The target is the bacterial SsrA-binding protein: MYTNRRAHYEYELLERFEAGIQLTGSEVKSVRAGGVDFRDAFARVTNGNVDLEGLYIPEYKDATYNNHAPRRTRRLLLHRQEIEKLRRALTQKGLSLIPTRLYQKGRHFKVEVAVARGKKLHDKRRAEQDREARREMRDA

The starting minibinder is: SDEEIIDFLENEDDDEAIVKLAQYMIDNIDKYSKRVKAVGGRALKKLGKKSEEKAELFYEFVNHMDDNSDEAEDLFYEFQRELNQ

Every structure and binding outcome described here comes from computation rather than experiment.

## Mutant 1: position 30

The first swap puts proline in place of the binder's Asp30, a helix 2 residue that forms a salt bridge with target Arg80. Predicted affinity falls. Proline makes no lasting contact with the target, so the lost charge pair is a likely cause, though proline may also strain the helix. The starting sequence remains the working design.

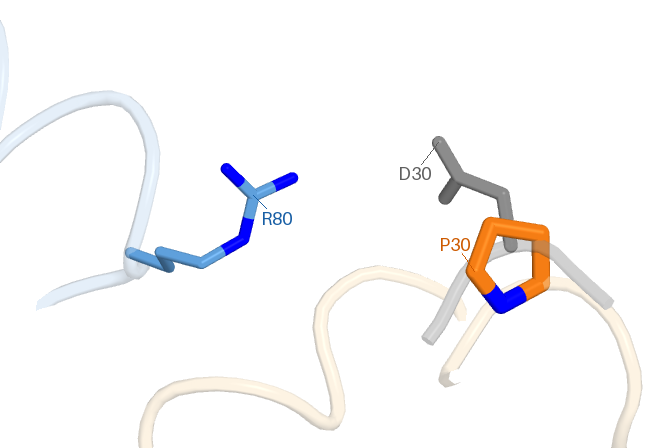
Proline (orange) in place of Asp30 (gray), with target Arg80 (blue). Each close-up shows one of several predicted models, with close polar atoms joined by dashes; the text counts only contacts that most of the models share.

## Mutant 2: positions 72, 73 and 79

Binder helix 5 takes leucine in place of Ala72, asparagine in place of Glu73 and tyrosine in place of Phe79. Ala72 grazes target Leu77, Glu73 rests against that leucine and pairs with target Lys110, and Phe79 has no regular partner on the target.

The set is expected to reduce affinity sharply and is dropped. The binder can no longer be placed reliably, so there are no new contacts to read. Losing the charge opposite Lys110 may contribute.

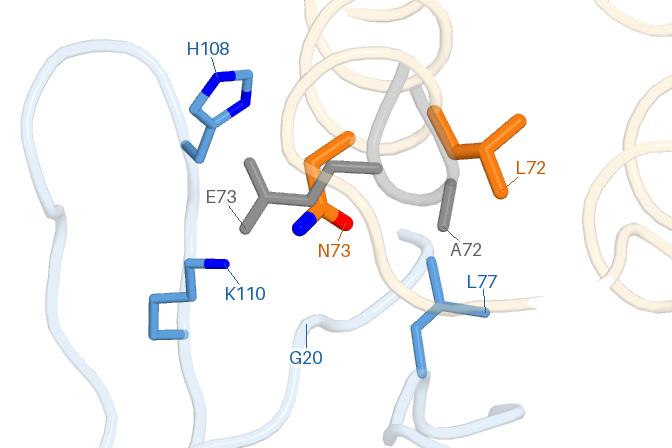
Asparagine in place of Glu73 and leucine in place of Ala72, with target Gly20, Leu77, His108 and Lys110.

## Mutant 3: position 64

Tyrosine goes in place of His64, which lies against target Arg80 from binder helix 4. Predicted affinity falls, so histidine stays. Tyrosine leans on the same arginine, and the contacts don't explain the difference.

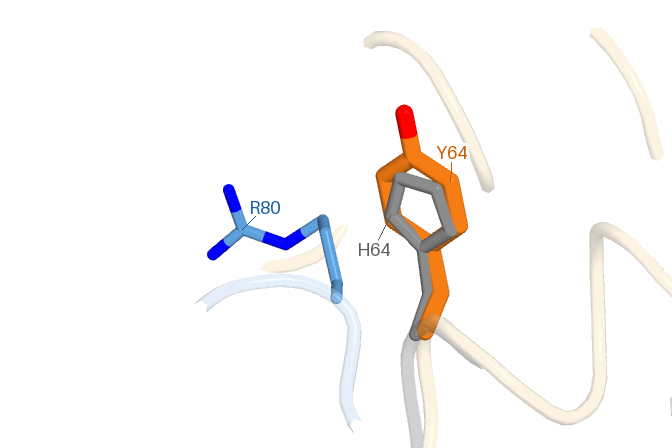
Tyrosine in place of His64, beside target Arg80.

## Mutant 4: position 84

Near the end of binder helix 5, aspartate goes in place of Asn84, which sits against target Thr24. This swap is expected to enhance affinity, and it joins the working design. Aspartate keeps the Thr24 contact and adds a hydrogen bond to the backbone of target Gly25. A short carboxylate is a good acceptor for a backbone NH in a loop, which plausibly explains the gain.

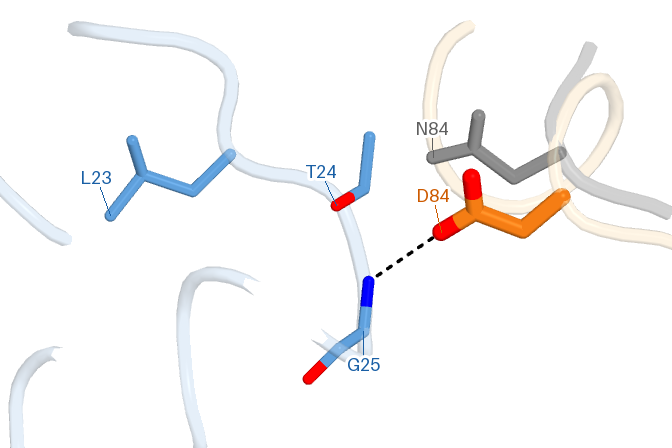
Aspartate in place of Asn84, with target Leu23, Thr24 and Gly25.

## Mutant 5: position 60

Next is glutamine in place of Glu60, a binder helix 4 residue that only brushes target Asn49. Predicted affinity rises, and Gln60 is carried forward. Glutamine makes only glancing contact with target Asn47 and Asn49, too little to explain the result, though a neutral amide may suit this spot better than a charge.

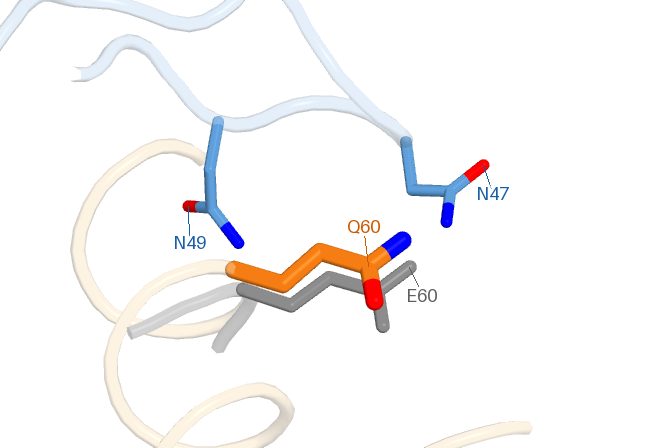
Glutamine in place of Glu60, near target Asn47 and Asn49.

## Mutant 6: positions 29, 30 and 77

The binder gets tyrosine in place of Ile29, glutamate in place of Asp30 and methionine in place of Tyr77. Ile29 skims target Arg80, the salt-bridge partner of Asp30. Tyr77 hydrogen-bonds to the backbone of target Ile21 and Phe109 and lies against target His108.

Predicted affinity falls steeply, and no swap is kept. The model finds no dependable binding arrangement. Methionine cannot reproduce the hydrogen bonds of a tyrosine hydroxyl, which makes it a suspect, but its effect isn't isolated.

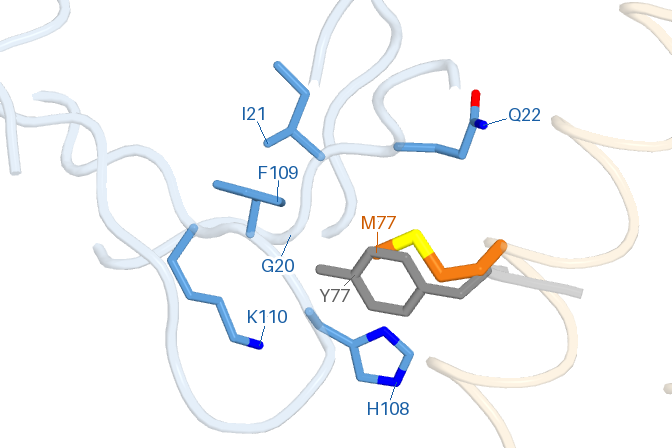
Methionine in place of Tyr77, with target residues including Ile21, His108 and Phe109.

## Mutant 7: positions 72 and 80

This mutant has phenylalanine in place of Ala72, which lightly touches target Leu77, and valine in place of Gln80, which rests on target Gln22. Together they are expected to reduce affinity greatly, and both are discarded.

Valine still meets Gln22, and phenylalanine spreads over target Leu77, Leu78 and His79. However, binder Asp66 loses its salt bridge to target Arg80, while binder Ser69 and Phe76 lose hydrogen bonds to target His79 and Gln22, respectively. The added bulk may push the binder out of position.

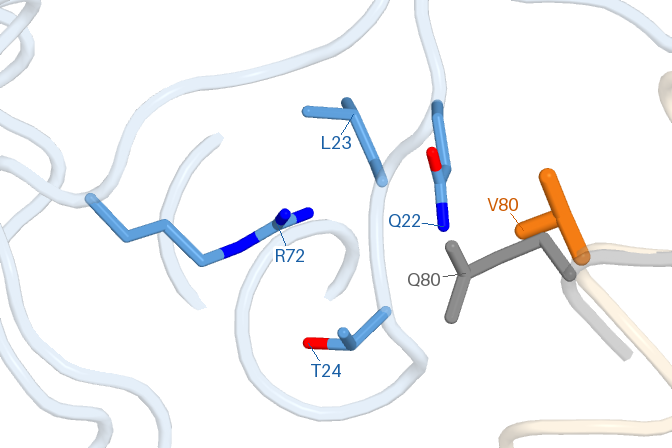
Valine in place of Gln80, with target Gln22, Leu23, Thr24 and Arg72.

## Mutant 8: position 80

Glycine in place of the binder's Gln80 removes the side chain that lies on target Gln22. Predicted affinity is essentially unchanged, and the working design keeps glutamine. Glycine hardly reaches Gln22, suggesting that this contact contributes little.

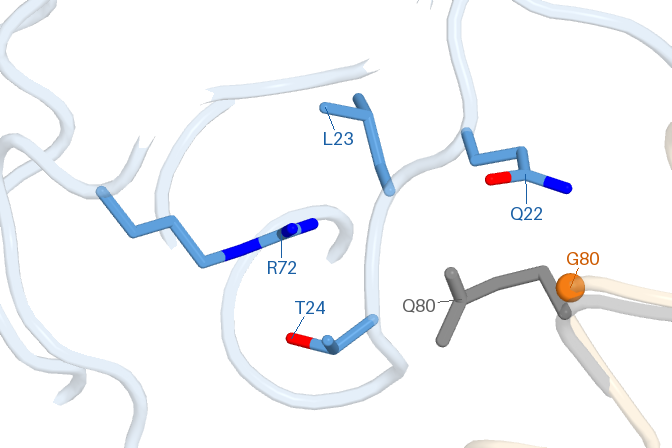
Glycine in place of Gln80, with target Gln22, Leu23, Thr24 and Arg72.

## Mutant 9: positions 30, 76 and 84

Here the binder has serine in place of Asp30, alanine in place of Phe76 and glutamate in place of Asp84. Asp30 pairs with target Arg80, and Asp84 touches target Thr24. Phe76 covers two stretches of the target, Gly20 to Gln22 and Arg75 to Leu77.

Predicted affinity falls a long way, so the working design stands. Glutamate keeps the Thr24 contact, serine loses hold of Arg80, and alanine reaches only Gln22. New links from binder Asp74 to target Arg107 and His108 don't compensate. Removing a ring that spans two strands is probably costly, although the other swaps may share the blame.

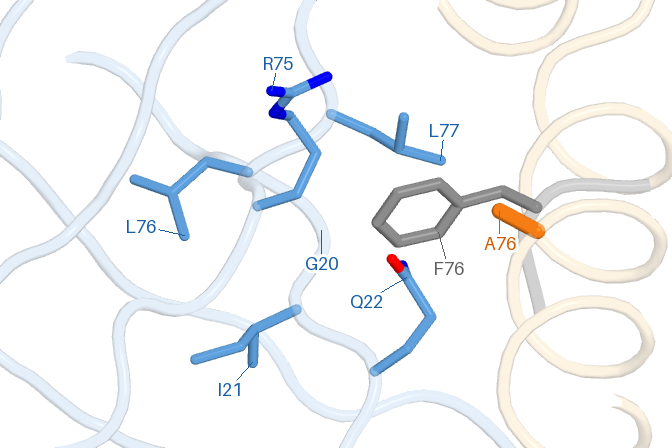
Alanine in place of Phe76, with target Gly20 to Gln22 and Arg75 to Leu77.

## Mutant 10: positions 60 and 80

Glutamate goes in place of both Gln60 and Gln80 on the binder. The former brushes target Asn47 and Asn49, and the latter contacts target Gln22. The pair is expected to reduce affinity severely and is set aside. No trustworthy model of the complex emerges. Undoing the favorable swap at position 60 probably accounts for part of the loss.

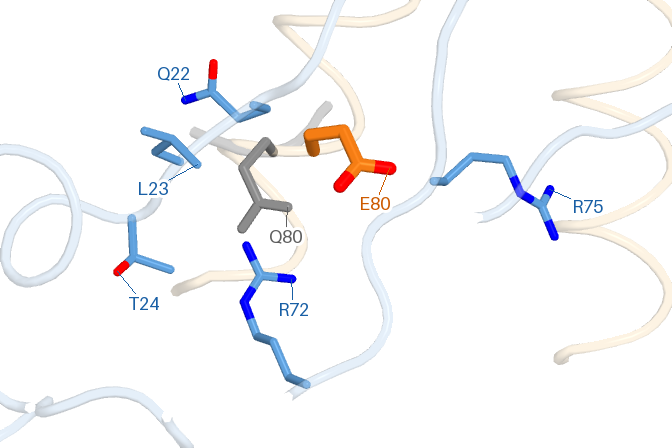
Glutamate in place of Gln80, with target residues including Gln22, Arg72 and Arg75.

## Mutant 11: position 80

Arginine goes in place of the binder's Gln80, next to target Gln22. Predicted affinity falls, and glutamine stays. Arginine preserves the Gln22 contact but brings a positive charge close to target Arg72, and binder Asp66 stops resting against target Arg80. Since glycine is tolerated here, repulsion seems a likelier cause than the absence of glutamine.

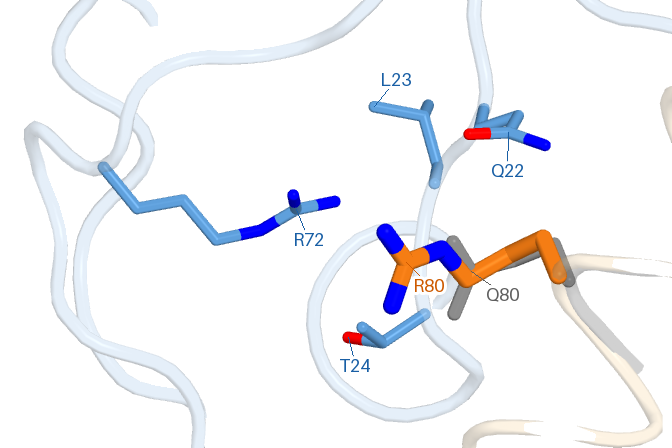
Arginine in place of Gln80, with target Gln22, Leu23, Thr24 and Arg72.

## Mutant 12: position 73

This swap puts tryptophan in place of Glu73, the binder residue that touches target Leu77 and pairs with target Lys110. A large fall in predicted affinity rules it out.

The ring contacts target Ala19, Gly20, Leu77, His108 and Lys110, but the salt bridge is gone. So are the hydrogen bonds from binder Ser69 to target His79 and from binder Tyr77 to target Ile21. Broader contact apparently cannot make up for those polar interactions.

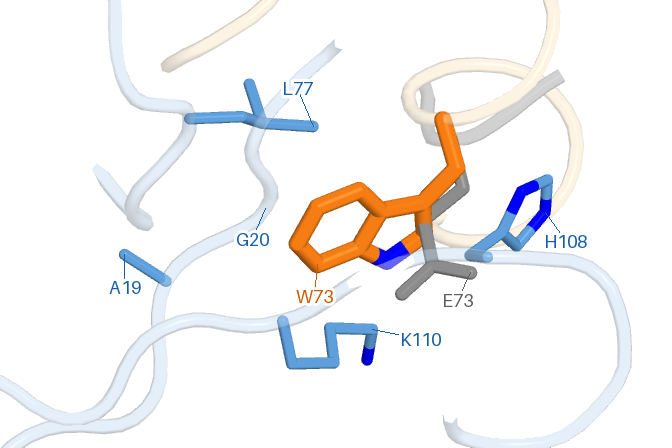
Tryptophan in place of Glu73, with target Ala19, Gly20, Leu77, His108 and Lys110.

## Mutant 13: positions 23, 56 and 80

The binder takes lysine in place of Gln23, asparagine in place of Glu56 and alanine in place of Gln80. Gln23 has no consistent target contact, Glu56 hydrogen-bonds to target Asn49 and forms a salt bridge with target Arg75, and Gln80 meets target Gln22.

These swaps are expected to reduce affinity substantially, and none is retained. Lysine remains unengaged, and alanine still touches Gln22. The shorter, neutral asparagine loses Asn49 and offers Arg75 only a hydrogen bond, making it the likeliest cause, though it isn't tested alone.

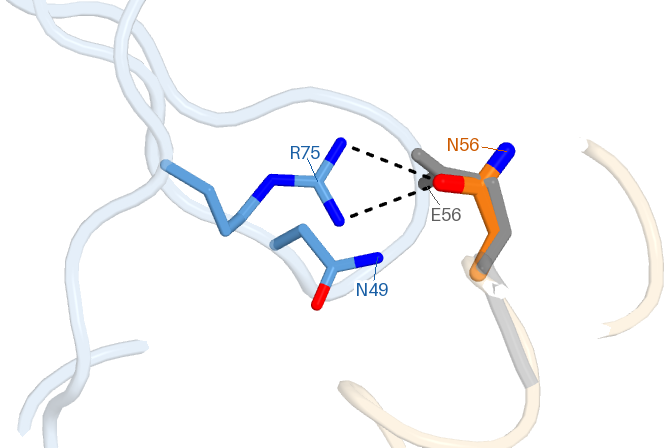
Asparagine in place of Glu56, with target Asn49 and Arg75.

## Mutant 14: position 73

Phenylalanine goes in place of the binder's Glu73, opposite target Leu77 and Lys110. Predicted affinity falls sharply, so glutamate remains. The ring lies against target Gly20, Leu77 and His108 but cannot pair with Lys110. Binder Asn63 and Ser69 also lose hydrogen bonds to target Gly48 and His79, respectively. As with tryptophan, lost charge and added bulk may both matter.

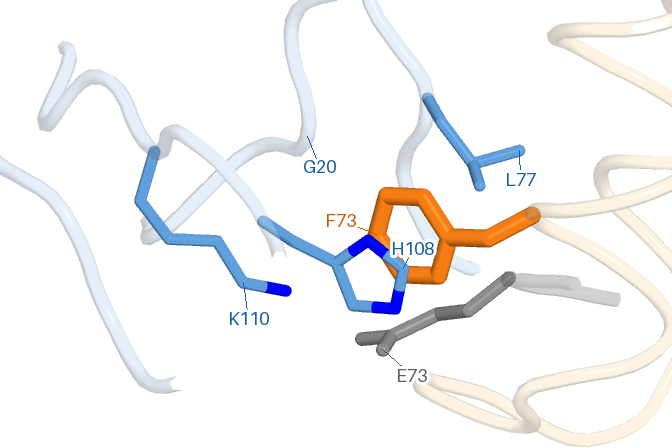
Phenylalanine in place of Glu73, with target Gly20, Leu77, His108 and Lys110.

## Mutant 15: position 84

Tyrosine goes in place of Asp84, the binder's contact with target Thr24. The swap is expected to reduce affinity and isn't kept. Tyrosine reaches across target Gln22, Leu23 and Thr24 and hydrogen-bonds to target Arg72, but binder Phe76 loses its hold on Gln22. The large ring may gain its contacts at the expense of a better fit nearby.

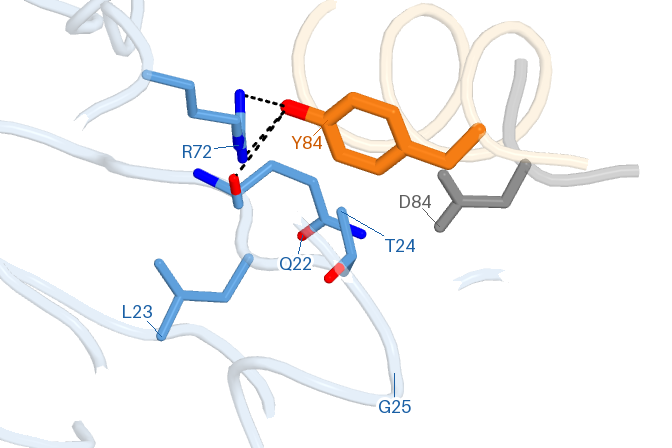
Tyrosine in place of Asp84, with target Gln22 to Gly25 and Arg72.

## Mutant 16: positions 59, 63 and 66

Binder helix 4 gets serine in place of Tyr59, serine in place of Asn63 and tyrosine in place of Asp66. Tyr59 contacts target Gln22 and Arg75. Asn63 hydrogen-bonds to target Gly48, Asn49 and Arg80 and touches target Ile83. Asp66 bonds to target His79 and pairs with Arg80.

Predicted affinity rises, and all three enter the working design. Ser59 hydrogen-bonds to Arg75, while Ser63 keeps the backbone link to Arg80 and bonds to the backbone of target Leu78. Tyr66 lies along target Leu77, Leu78 and His79, with a backbone hydrogen bond to His79. Binder Glu56 and Gln60 also gain backbone hydrogen bonds with Asn49. The smaller side chains may let the helix settle as tyrosine covers the loop, but no single swap can be credited.

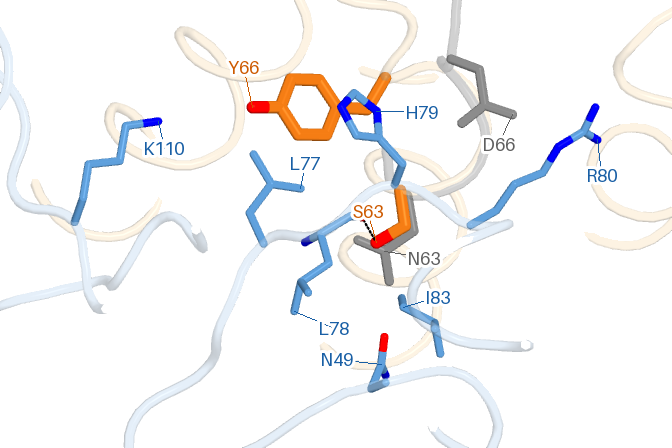
Serine in place of Asn63 and tyrosine in place of Asp66, with target residues including Asn49, Leu77 to Arg80 and Ile83.

## Mutant 17: positions 62 and 68

In the same binder helix, leucine goes in place of Val62 and serine in place of Asn68. The old residues just graze target Leu77 and His79, respectively. The pair is expected to enhance affinity and is carried forward.

Leucine still only skims Leu77, and serine has no stable target contact, so their own contacts don't explain the gain. The effect may be indirect: binder Asp67 now lies against target Arg80 and Gln81 and bonds to the Arg80 backbone, although binder Gln60 and Ser63 lose hydrogen bonds to target Asn47 and Leu78.

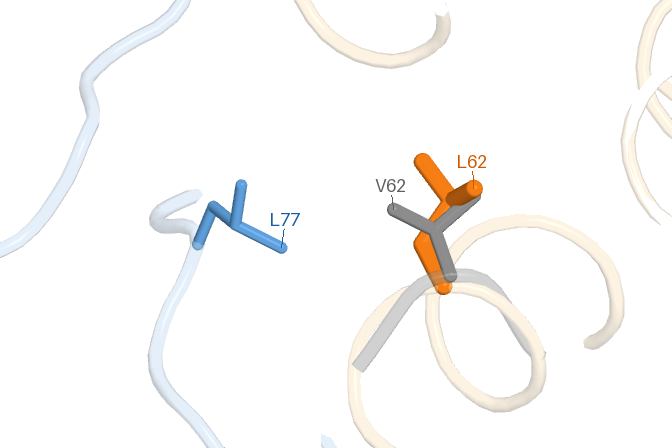
Leucine in place of Val62, near target Leu77.

## Mutant 18: positions 67, 80 and 84

The binder receives proline in place of Asp67, methionine in place of Gln80 and serine in place of Asp84. Asp67 holds target Arg80 through a salt bridge and a hydrogen bond. Gln80 lies along target Gln22 to Thr24, and Asp84 touches Thr24 and bonds to target Gly25.

Predicted affinity falls heavily, and the swaps are dropped. Proline touches only target His79, methionine extends to target Arg72, and serine trades the Gly25 bond for a backbone hydrogen bond with target Asn66. The loss of both aspartates' polar contacts could be responsible, as could placing proline in a helix.

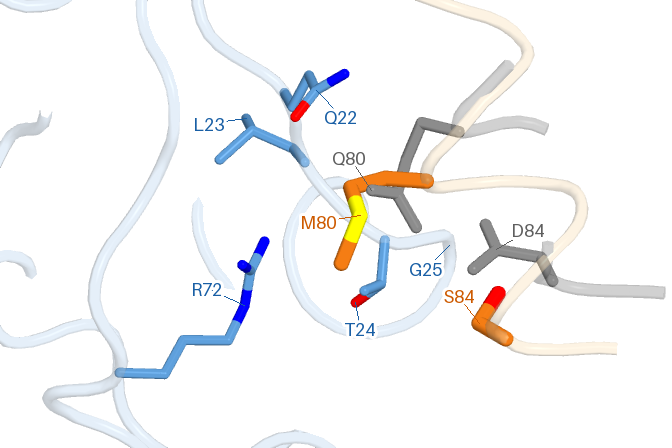
Methionine in place of Gln80 and serine in place of Asp84, with target Gln22 to Gly25 and Arg72.

## The resulting design

The best design overall is mutant 17: SDEEIIDFLENEDDDEAIVKLAQYMIDNIDKYSKRVKAVGGRALKKLGKKSEEKAELFSQFLSHMYDSSDEAEDLFYEFQRELDQ

It differs from the starting binder by carrying Ser59, Gln60, Leu62, Ser63, Tyr66, Ser68 and Asp84. Its predicted affinity is much higher, and its interface is modelled with confidence.

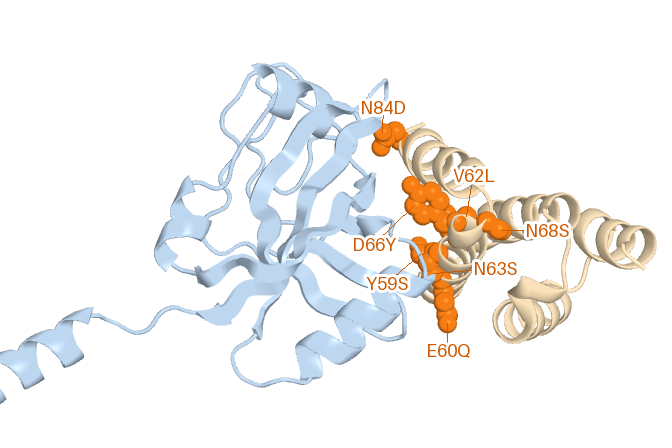
The final complex, with the target in pale blue, the binder in pale orange and the side chains that differ from the start as orange spheres.

## What this target wants

On binder helix 5, the predictions favor an aromatic ring at position 76 across the target's strands and a tyrosine at 77 that can bond to their backbone. Around these, they favor acids facing the target's basic residues: binder Glu73 opposite Lys110, binder Glu56 opposite Arg75, and an aspartate opposite Arg80 (binder Asp30 at first, Asp67 in the final model). The evidence for positions 56, 67, 76 and 77 comes only from contacts and combined swaps.

On helix 4, the favored pattern is small serines at 59 and 63 together with tyrosine at 66, plus leucine at 62 together with serine at 68. Single swaps favor neutral glutamine over glutamate at 60 and histidine over tyrosine at 64. At the binder's far end, they favor a short aspartate at 84, beside target Thr24 and Gly25.

The predictions argue against aromatics at binder position 73, tyrosine at 84, arginine at 80 and proline in place of a salt-bridging aspartate. Bigger side chains often touch more of this target yet lower predicted affinity, so check which salt bridges and hydrogen bonds a swap displaces as well as what it adds.